The target is 7,8-dihydroneopterin aldolase from Alteromonadaceae.

Target sequence: MDKIHIEGLEVFALIGVYDWEREHQQRLIVDVELCADLSMAAQTDNVDNTLNYAQIAQGIKDFAAKSQFKLIEALASHMVDWLLQSFPMLKKVRLKLSKPDILANAKNVAVEFTKEQTL

Starting nanobody sequence: QLQLVESGGGLVQAGGSMRLSCAASGSIIDDTVGWHRQAPGKQRELVAAINSQGTGVDDSVKGRFTISRDNTKNTVYLQMNSLKVEDTAVYYCARLVMIDLRPKRYWGQGTQVTVSS

The predicted pose of the binder on its target:
Amino acid sequence: MDKIHIEGLEVFALIGVYDWEREHQQRLIVDVELCADLSMAAQTDNVDNTLNYAQIAQGIKDFAAKSQFKLIEALASHMVDWLLQSFPMLKKVRLKLSKPDILANAKNVAVEFTKEQTL
Amino acid sequence: QLQLVESGGGLVQAGGSMRLSCAASGSIIDDTVGWHRQAPGKQRELVAAINSQGTGVDDSVKGRFTISRDNTKNTVYLQMNSLKVEDTAVYYCARLVMIDLRPKRYWGQGTQVTVSS
Repeated sequence: MDKIHIEGLEVFALIGVYDWEREHQQRLIVDVELCADLSMAAQTDNVDNTLNYAQIAQGIKDFAAKSQFKLIEALASHMVDWLLQSFPMLKKVRLKLSKPDILANAKNVAVEFTKEQTL
Repeated sequence: QLQLVESGGGLVQAGGSMRLSCAASGSIIDDTVGWHRQAPGKQRELVAAINSQGTGVDDSVKGRFTISRDNTKNTVYLQMNSLKVEDTAVYYCARLVMIDLRPKRYWGQGTQVTVSS
């Protein structure tokens, strides 16, 4: 299965359960694997046969910015659902959502979801 | 509420071709529309889908089936070539919309496709 990787994508979202967390958007990091058959794009060199990486990245940023989930698990799971619905070419999505600023003595806290296309 | 009407099904010999149509009562330009199928005793499975971002086709029918749409007629087509007996199923059109960041599906009534050997 061919893959497109978008790594280290910075997004901002209202996230967390405490009132002070709900006052400002917080920085999160998205790493996503977009599984699709890219053989046609590779053969034709035609952008219409592949995924628009810039549009996907902007869509992920916009989804996060509009969201009001409390848990990163909920945000990540719904973000994967949104990707699969928005891009019929996708066969599977693996998405890791990181909140690196949450624990002083850890580099990162993250959740990861993998889902297959079910349109 | 948007209505979906499938047509074009019927009986065809293996190796033959058939084109299914899914006519919507309103605009589909902002929607994802897909074809699903359900063979007897099996779960409904995605066959192909299309929106403004492109198309997706299931591996089992890749190279044989093509999905397309005509936004002026609000109609989505499934062109099925090189049909096999295993393609026998009821084919359903489905419209997928995002409501409050959540997906919701609306189904047509289905059209029977029967492939005889």

All structures and changes in binding described here are computed predictions, and none has been checked by measurement.

The first variant carries L96D in the binder's CDR3, where leucine rests against target Q85 and L119. Predicted affinity stands far below that of the starting sequence, which remains the parent. No reliable pose emerges, plausibly because a carboxylate is costly to bury beside the target's C-terminal leucine.

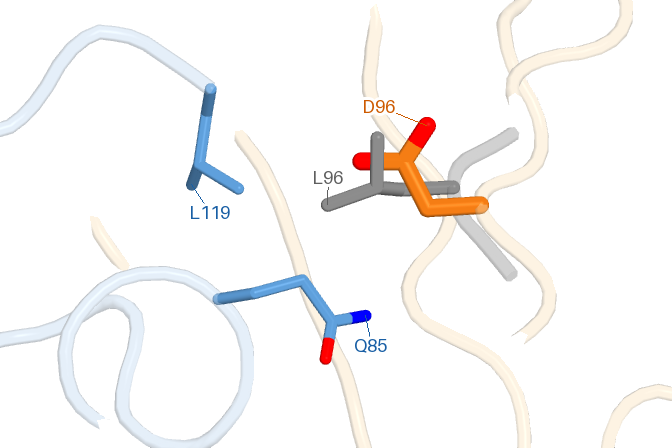
L96D beside target Q85 and L119, with the old side chain gray, the new one orange and target residues blue. The close-ups each come from a single predicted structure, whose polar contacts are dashed; the description keeps to bonds found in a majority of the models.

V57Y and P103H come together. In CDR2, V57 hydrogen-bonds through its backbone to target K91, while P103 in CDR3 only grazes target Q85. The modelled complex binds more tightly, and this variant becomes the parent sequence. Y57 keeps the backbone bond, and H103 lies against target Q85 and hydrogen-bonds to it. Binder L101 also reaches target K66, though M98 and R105 lose some packing. The new contact at 103 is a likely contributor, but neither mutation is tested alone.

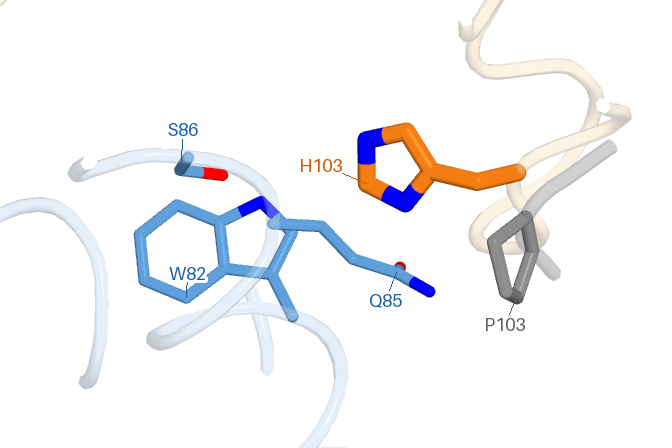
P103H with target W82, Q85 and S86.

The next variant combines T32W, Y57D and H103Q. In CDR1, T32 bonds to the backbone of target Q85 and touches target L119, while Y57 and H103 engage target K91 and Q85. Predicted affinity falls steeply, and the mutations are dropped. Without a dependable pose the cause is uncertain, although tryptophan may be too large for the threonine's place.

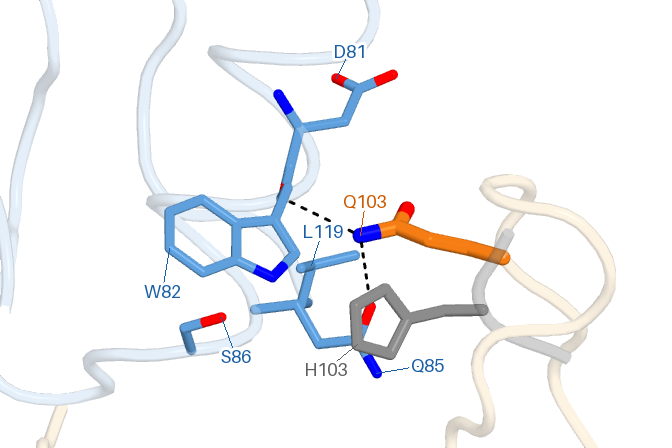
H103Q with target D81, W82, Q85, S86 and L119.

L96A shortens the binder leucine that meets target Q85 and L119. Introducing it raises predicted affinity, and it joins the parent sequence. Alanine still touches the same residues. Binder L46 gains contact with target Q117 and T118, and binder N51 bonds to the backbone of target Q85, while H36 and R105 each give up hydrogen bonding to parts of the target's tail. A small, uncharged side chain probably lets the surfaces settle together differently, without the penalty of aspartate.

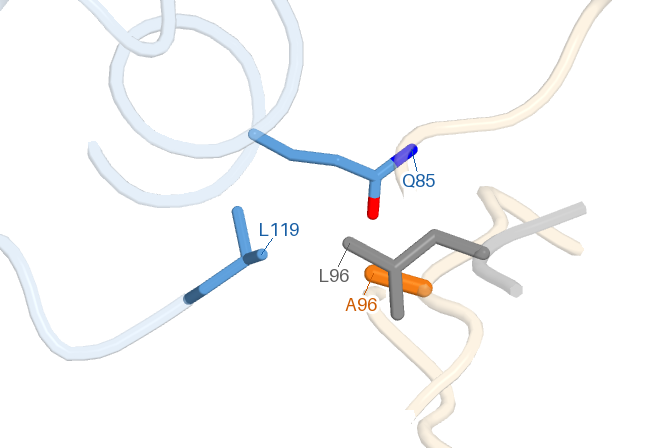
L96A with target Q85 and L119.

V97H and M98Y alter neighbors in CDR3. V97 is only marginally in contact with target Q85, and M98 lies against target W82 and Q85. The prediction is a large reduction in binding, so the parent sequence stays. H97 remains peripheral, Y98 hardly reaches the methionine's partners, and binder L101 and R102 lose target F69 and H78, respectively. The rings appear to unseat the loop.

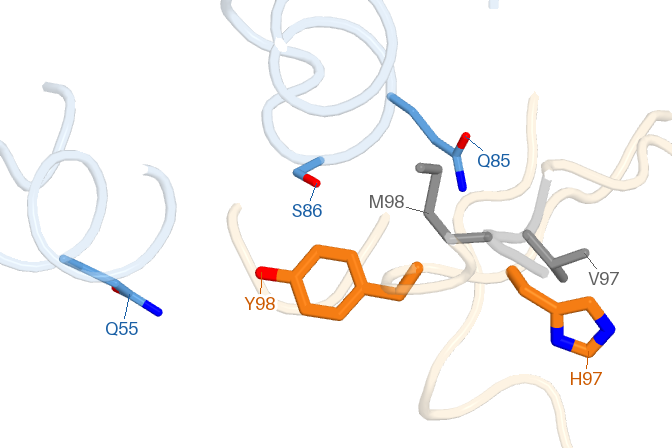
M98Y and V97H with target Q55, Q85 and S86, the old binder superimposed on the new pose.

G34V adds a side chain in CDR1 where glycine just brushes target L119. Carrying it, the binder is impaired in predicted binding, and glycine is kept. Valine does contact target L119, and other contacts form, but binder T32 loses its bond to the backbone of target Q85 and binder L46 leaves target Q117 and T118. Filling this space probably displaces the target's tail.

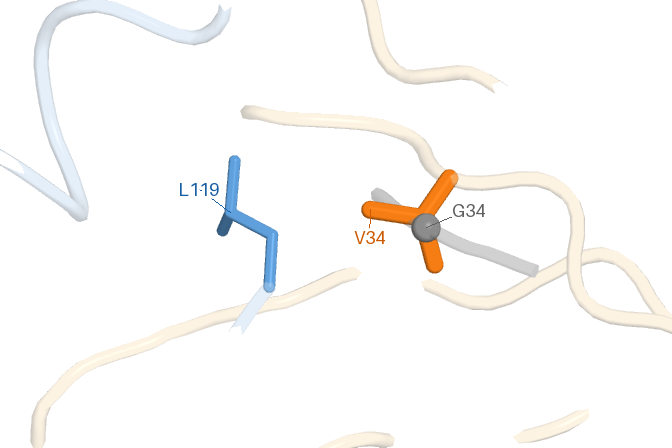
G34V with target L119.

A49I, Y57E and H103Y are made together. Binder A49 sits at the edge of target P88 and L119, Y57 bonds to target K91, and H103 rests on target Q85. Computed affinity stands below that of the parent sequence, which is retained. I49 meets target P88, E57 keeps the backbone bond, and Y103 adds target D81, but binder L46 loses target L119 and M98 loses target Q85. These losses may outweigh the gains, though no single mutation can be blamed.

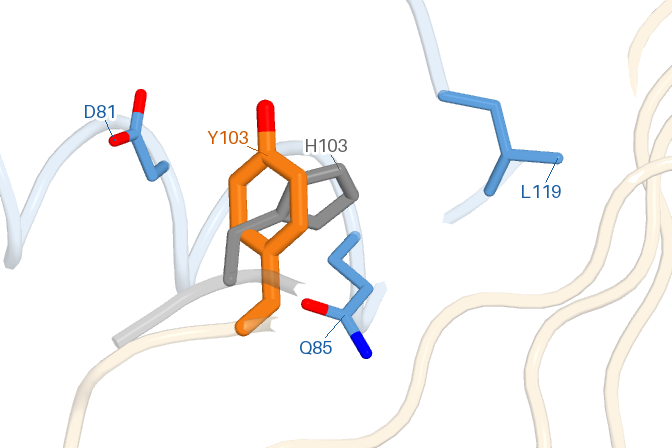
H103Y with target D81, Q85 and L119.

Another variant carries Y57L, L101F and H103L. Y57 and H103 contact target K91 and Q85 as before, and L101 lies on a patch formed by target F63, K66, S67 and F69. The complex is predicted to bind more tightly, and all three mutations enter the parent sequence. L57 preserves the backbone bond, F101 covers the same patch, and L103 spans target D81 and Q85. Binder T32 and A96 gain hydrogen bonds to target Q85. An aromatic ring plausibly suits the target's phenylalanines, but the credit belongs to the set.

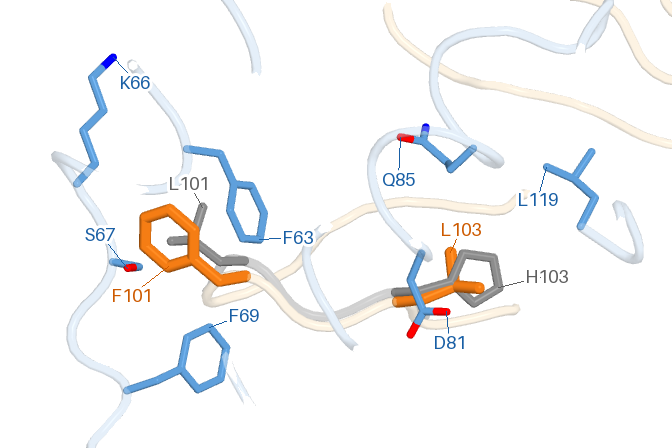
L101F and H103L with target F63, K66, S67, F69, D81 and Q85.

V33W enlarges a CDR1 residue that scarcely reaches target L119. Predicted affinity is roughly preserved, and the parent sequence keeps valine. Tryptophan makes no more contact than valine does, which suggests that this side chain points away from the interface.

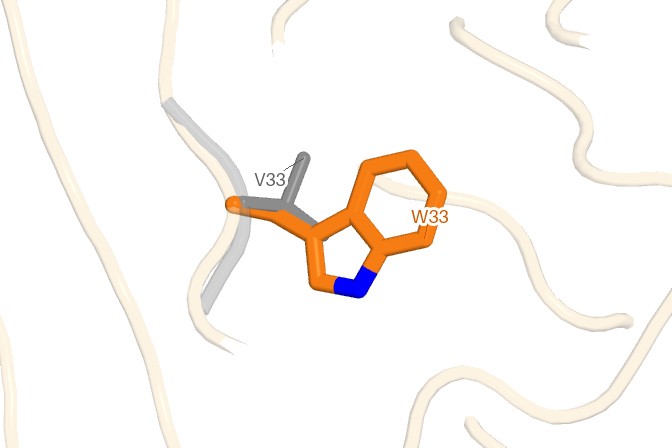
V33W, with no target residue near enough to be drawn.

L57P, R102Y and R105K follow. Binder L57 has the backbone bond to target K91, R102 lies against target F69 and H78, and R105 touches target L119 and bonds to its backbone. Introducing them lowers predicted affinity, and none is kept. Y102 and K105 retain their partners, with K105 also bonding to the backbone of target T118. P57 touches target K91 and Q117 but loses the hydrogen bond, and the salt bridge from binder K62 to target D37 disappears. Proline's lack of an amide hydrogen may explain part of the loss.

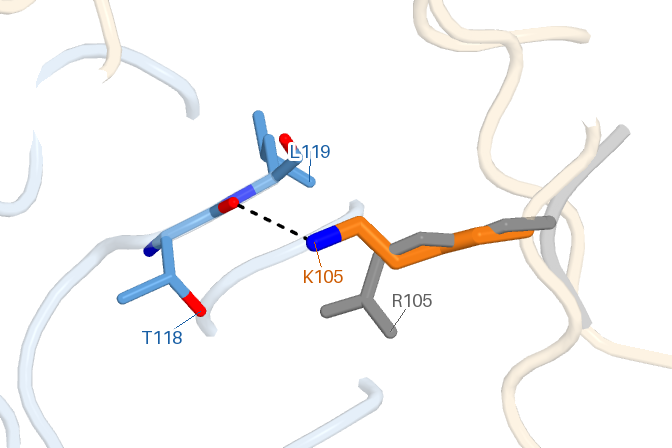
R105K with target T118 and L119.

R102M alone replaces the binder arginine lying against target F69 and H78. The calculation indicates reduced binding, so arginine stays. Methionine keeps target H78 but loses F69. The long arginine, with its flat, charged tip, probably suits this aromatic surface better.

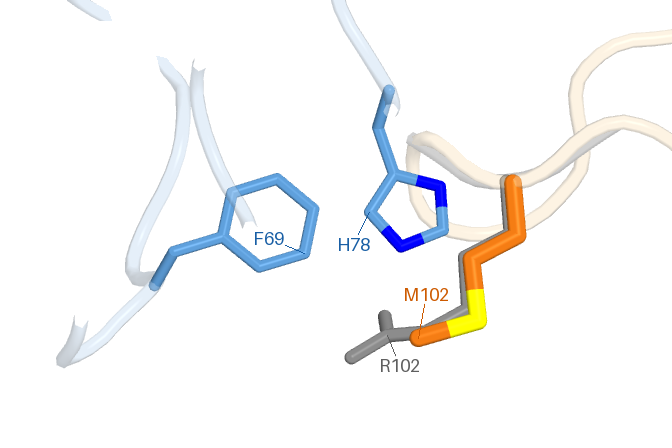
R102M with target F69 and H78.

N51M, T55R and R105Q are combined. In CDR2, N51 bonds to the backbone of target Q85 and S86 and touches target P88, while T55 skirts target P88 and M89. Binder R105 holds target L119. This variant is severely impaired in predicted binding and is set aside. It yields no trustworthy pose. Methionine cannot reproduce the asparagine's hydrogen bonds, which is one possible cause.

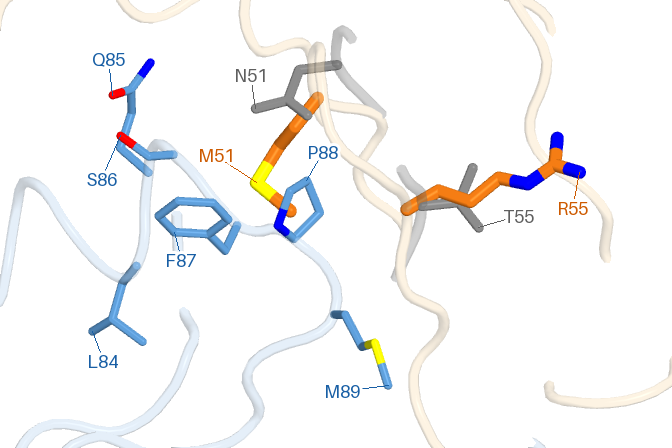
N51M and T55R with target residues L84 through M89, the variant superimposed on the parent's pose.

G34R, A96S and R105Y all lie around target L119, which G34 brushes, A96 touches and R105 hydrogen-bonds. The backbone of A96 also bonds to target Q85. Expected affinity stands far below that of the parent sequence, which is unchanged. R34 bonds to target Q117 and L119, and S96 adds a bond to target Q85. However, Y105 loses the arginine's bond, and binder T32, L46 and S96 no longer pack against target L119. New polar contacts seem a poor exchange for the snug fit around that leucine.

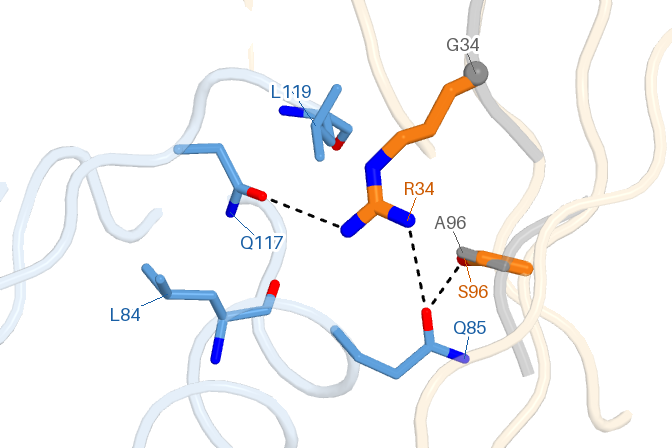
G34R and A96S with target L84, Q85, Q117 and L119.

V33F and M98Y change the binder valine at the fringe of target L119 and the methionine on target W82. The modelled complex binds much less tightly, and neither mutation is retained. F33 stays peripheral. Y98 contacts target F63, D81 and W82 and bonds to the backbone of target H78, while binder R102 loses target F69. Since position 33 tolerates tryptophan, Y98 is the likelier cause, although its richer contacts do not explain so large a drop.

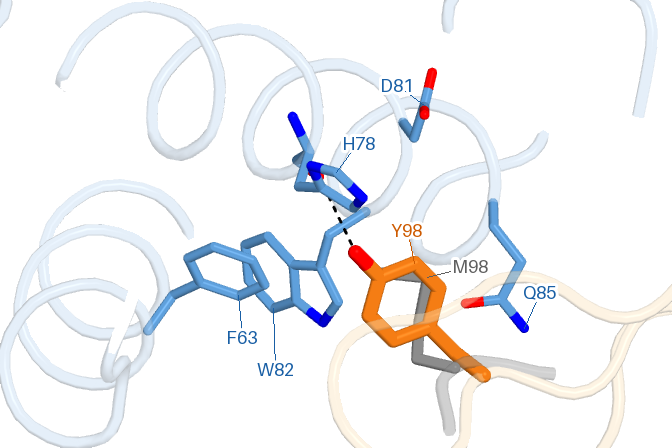
M98Y with target F63, H78, D81, W82 and Q85.

M98F, F101L and K104Q all fall in CDR3. M98 rests on target W82, F101 covers the patch around target F63 and F69, and K104 has no lasting target contact. Predicted affinity declines, and the parent sequence stands. F98 spreads over target F63, D81, W82 and Q85, L101 keeps the patch, Q104 stays free, and binder R105 loses its packing against target L119. A ring at 98 may again disturb the loop, or the smaller residue at 101 may fit less well.

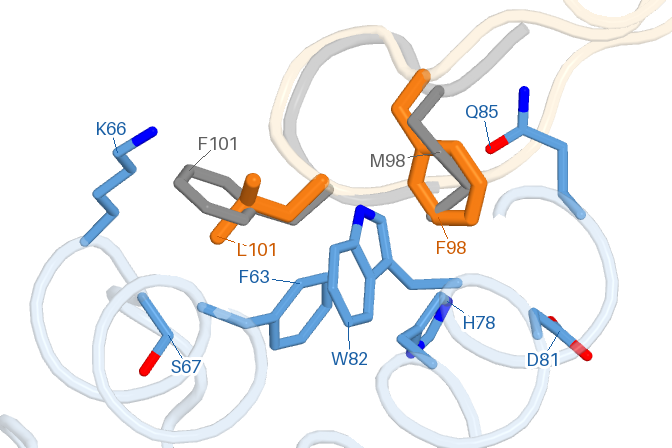
F101L and M98F with target F63, K66, S67, H78, D81, W82 and Q85.

Q53L is paired with R105Y. In CDR2, Q53 hydrogen-bonds to target Q55 and touches target F87, while R105 bonds to the backbone of target L119. Introducing the pair sharply lowers predicted affinity, and it is discarded. The new side chains stay against the same partners but form no hydrogen bonds to them, suggesting that packing cannot replace polar recognition at one or both sites.

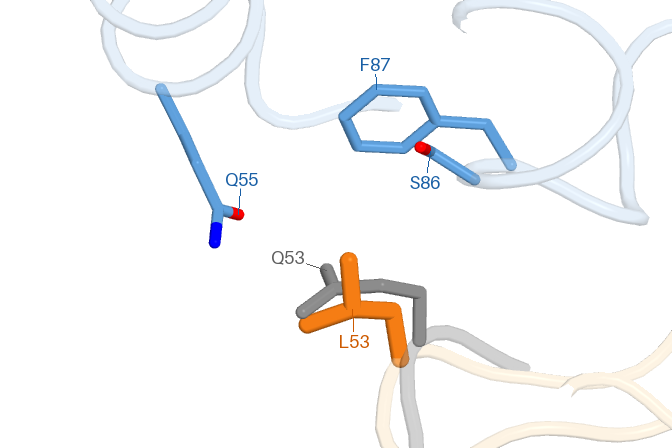
Q53L with target Q55, S86 and F87.

N51L and L57V replace the binder asparagine bonded to the backbone of target Q85 and S86 and the leucine whose backbone bonds to target K91. The prediction is greatly reduced binding, with no reliable pose, and the parent sequence is kept. Valine at 57 supports the backbone bond in the starting design, so suspicion falls on L51, which resembles asparagine in size but lacks its amide.

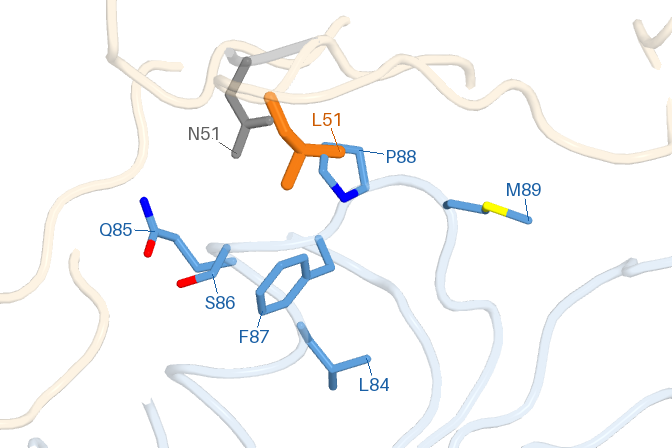
N51L with target residues L84 through M89, the variant superimposed on the parent's pose.

The best design of the series carries V57L, L96A, L101F and P103L. It is predicted to bind far better than the start, and its interface is modelled with confidence.

Final sequence: QLQLVESGGGLVQAGGSMRLSCAASGSIIDDTVGWHRQAPGKQRELVAAINSQGTGLDDSVKGRFTISRDNTKNTVYLQMNSLKVEDTAVYYCARAVMIDFRLKRYWGQGTQVTVSS

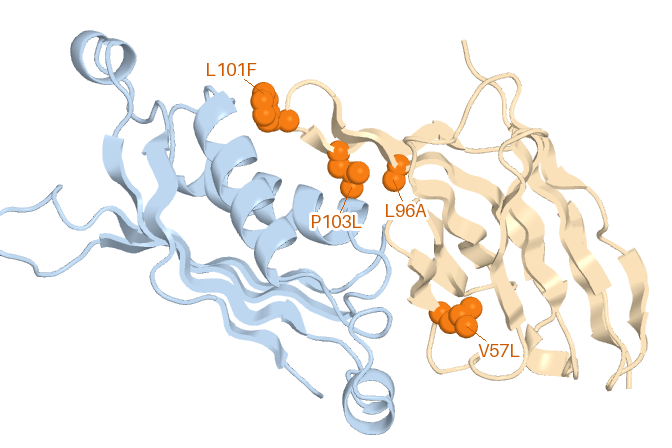
The whole final complex, with the target pale blue, the binder pale orange and side chains that differ from the start as orange spheres.

The predictions favor a binder that leaves room for the target's terminal L119, with glycine at 34, alanine at 96, and T32, L46 and A49 alongside. They also favor well-placed hydrogen-bonding side chains: T32 for target Q85, N51 for the backbone of target Q85 and S86, Q53 for target Q55, and R105 for the backbone of target L119. The evidence for these comes from combined mutations. Binder D59 and K62, never varied, form salt bridges with target K91 and D37.

In CDR3, the favored combination is flexible M98 on target W82, aromatic F101 by target F63 and F69, R102 across target F69 and H78, and L103 against target D81 and Q85. Binder position 57 contributes mainly through its backbone, and position 33 accepts bulk without benefit. The predictions argue against bulk at 34, a negative charge at 96 and methionine at 102, and, less directly, against rings at 98, proline at 57, tyrosine at 105 and nonpolar residues at 51. Added contacts tend not to help when they displace those already in place.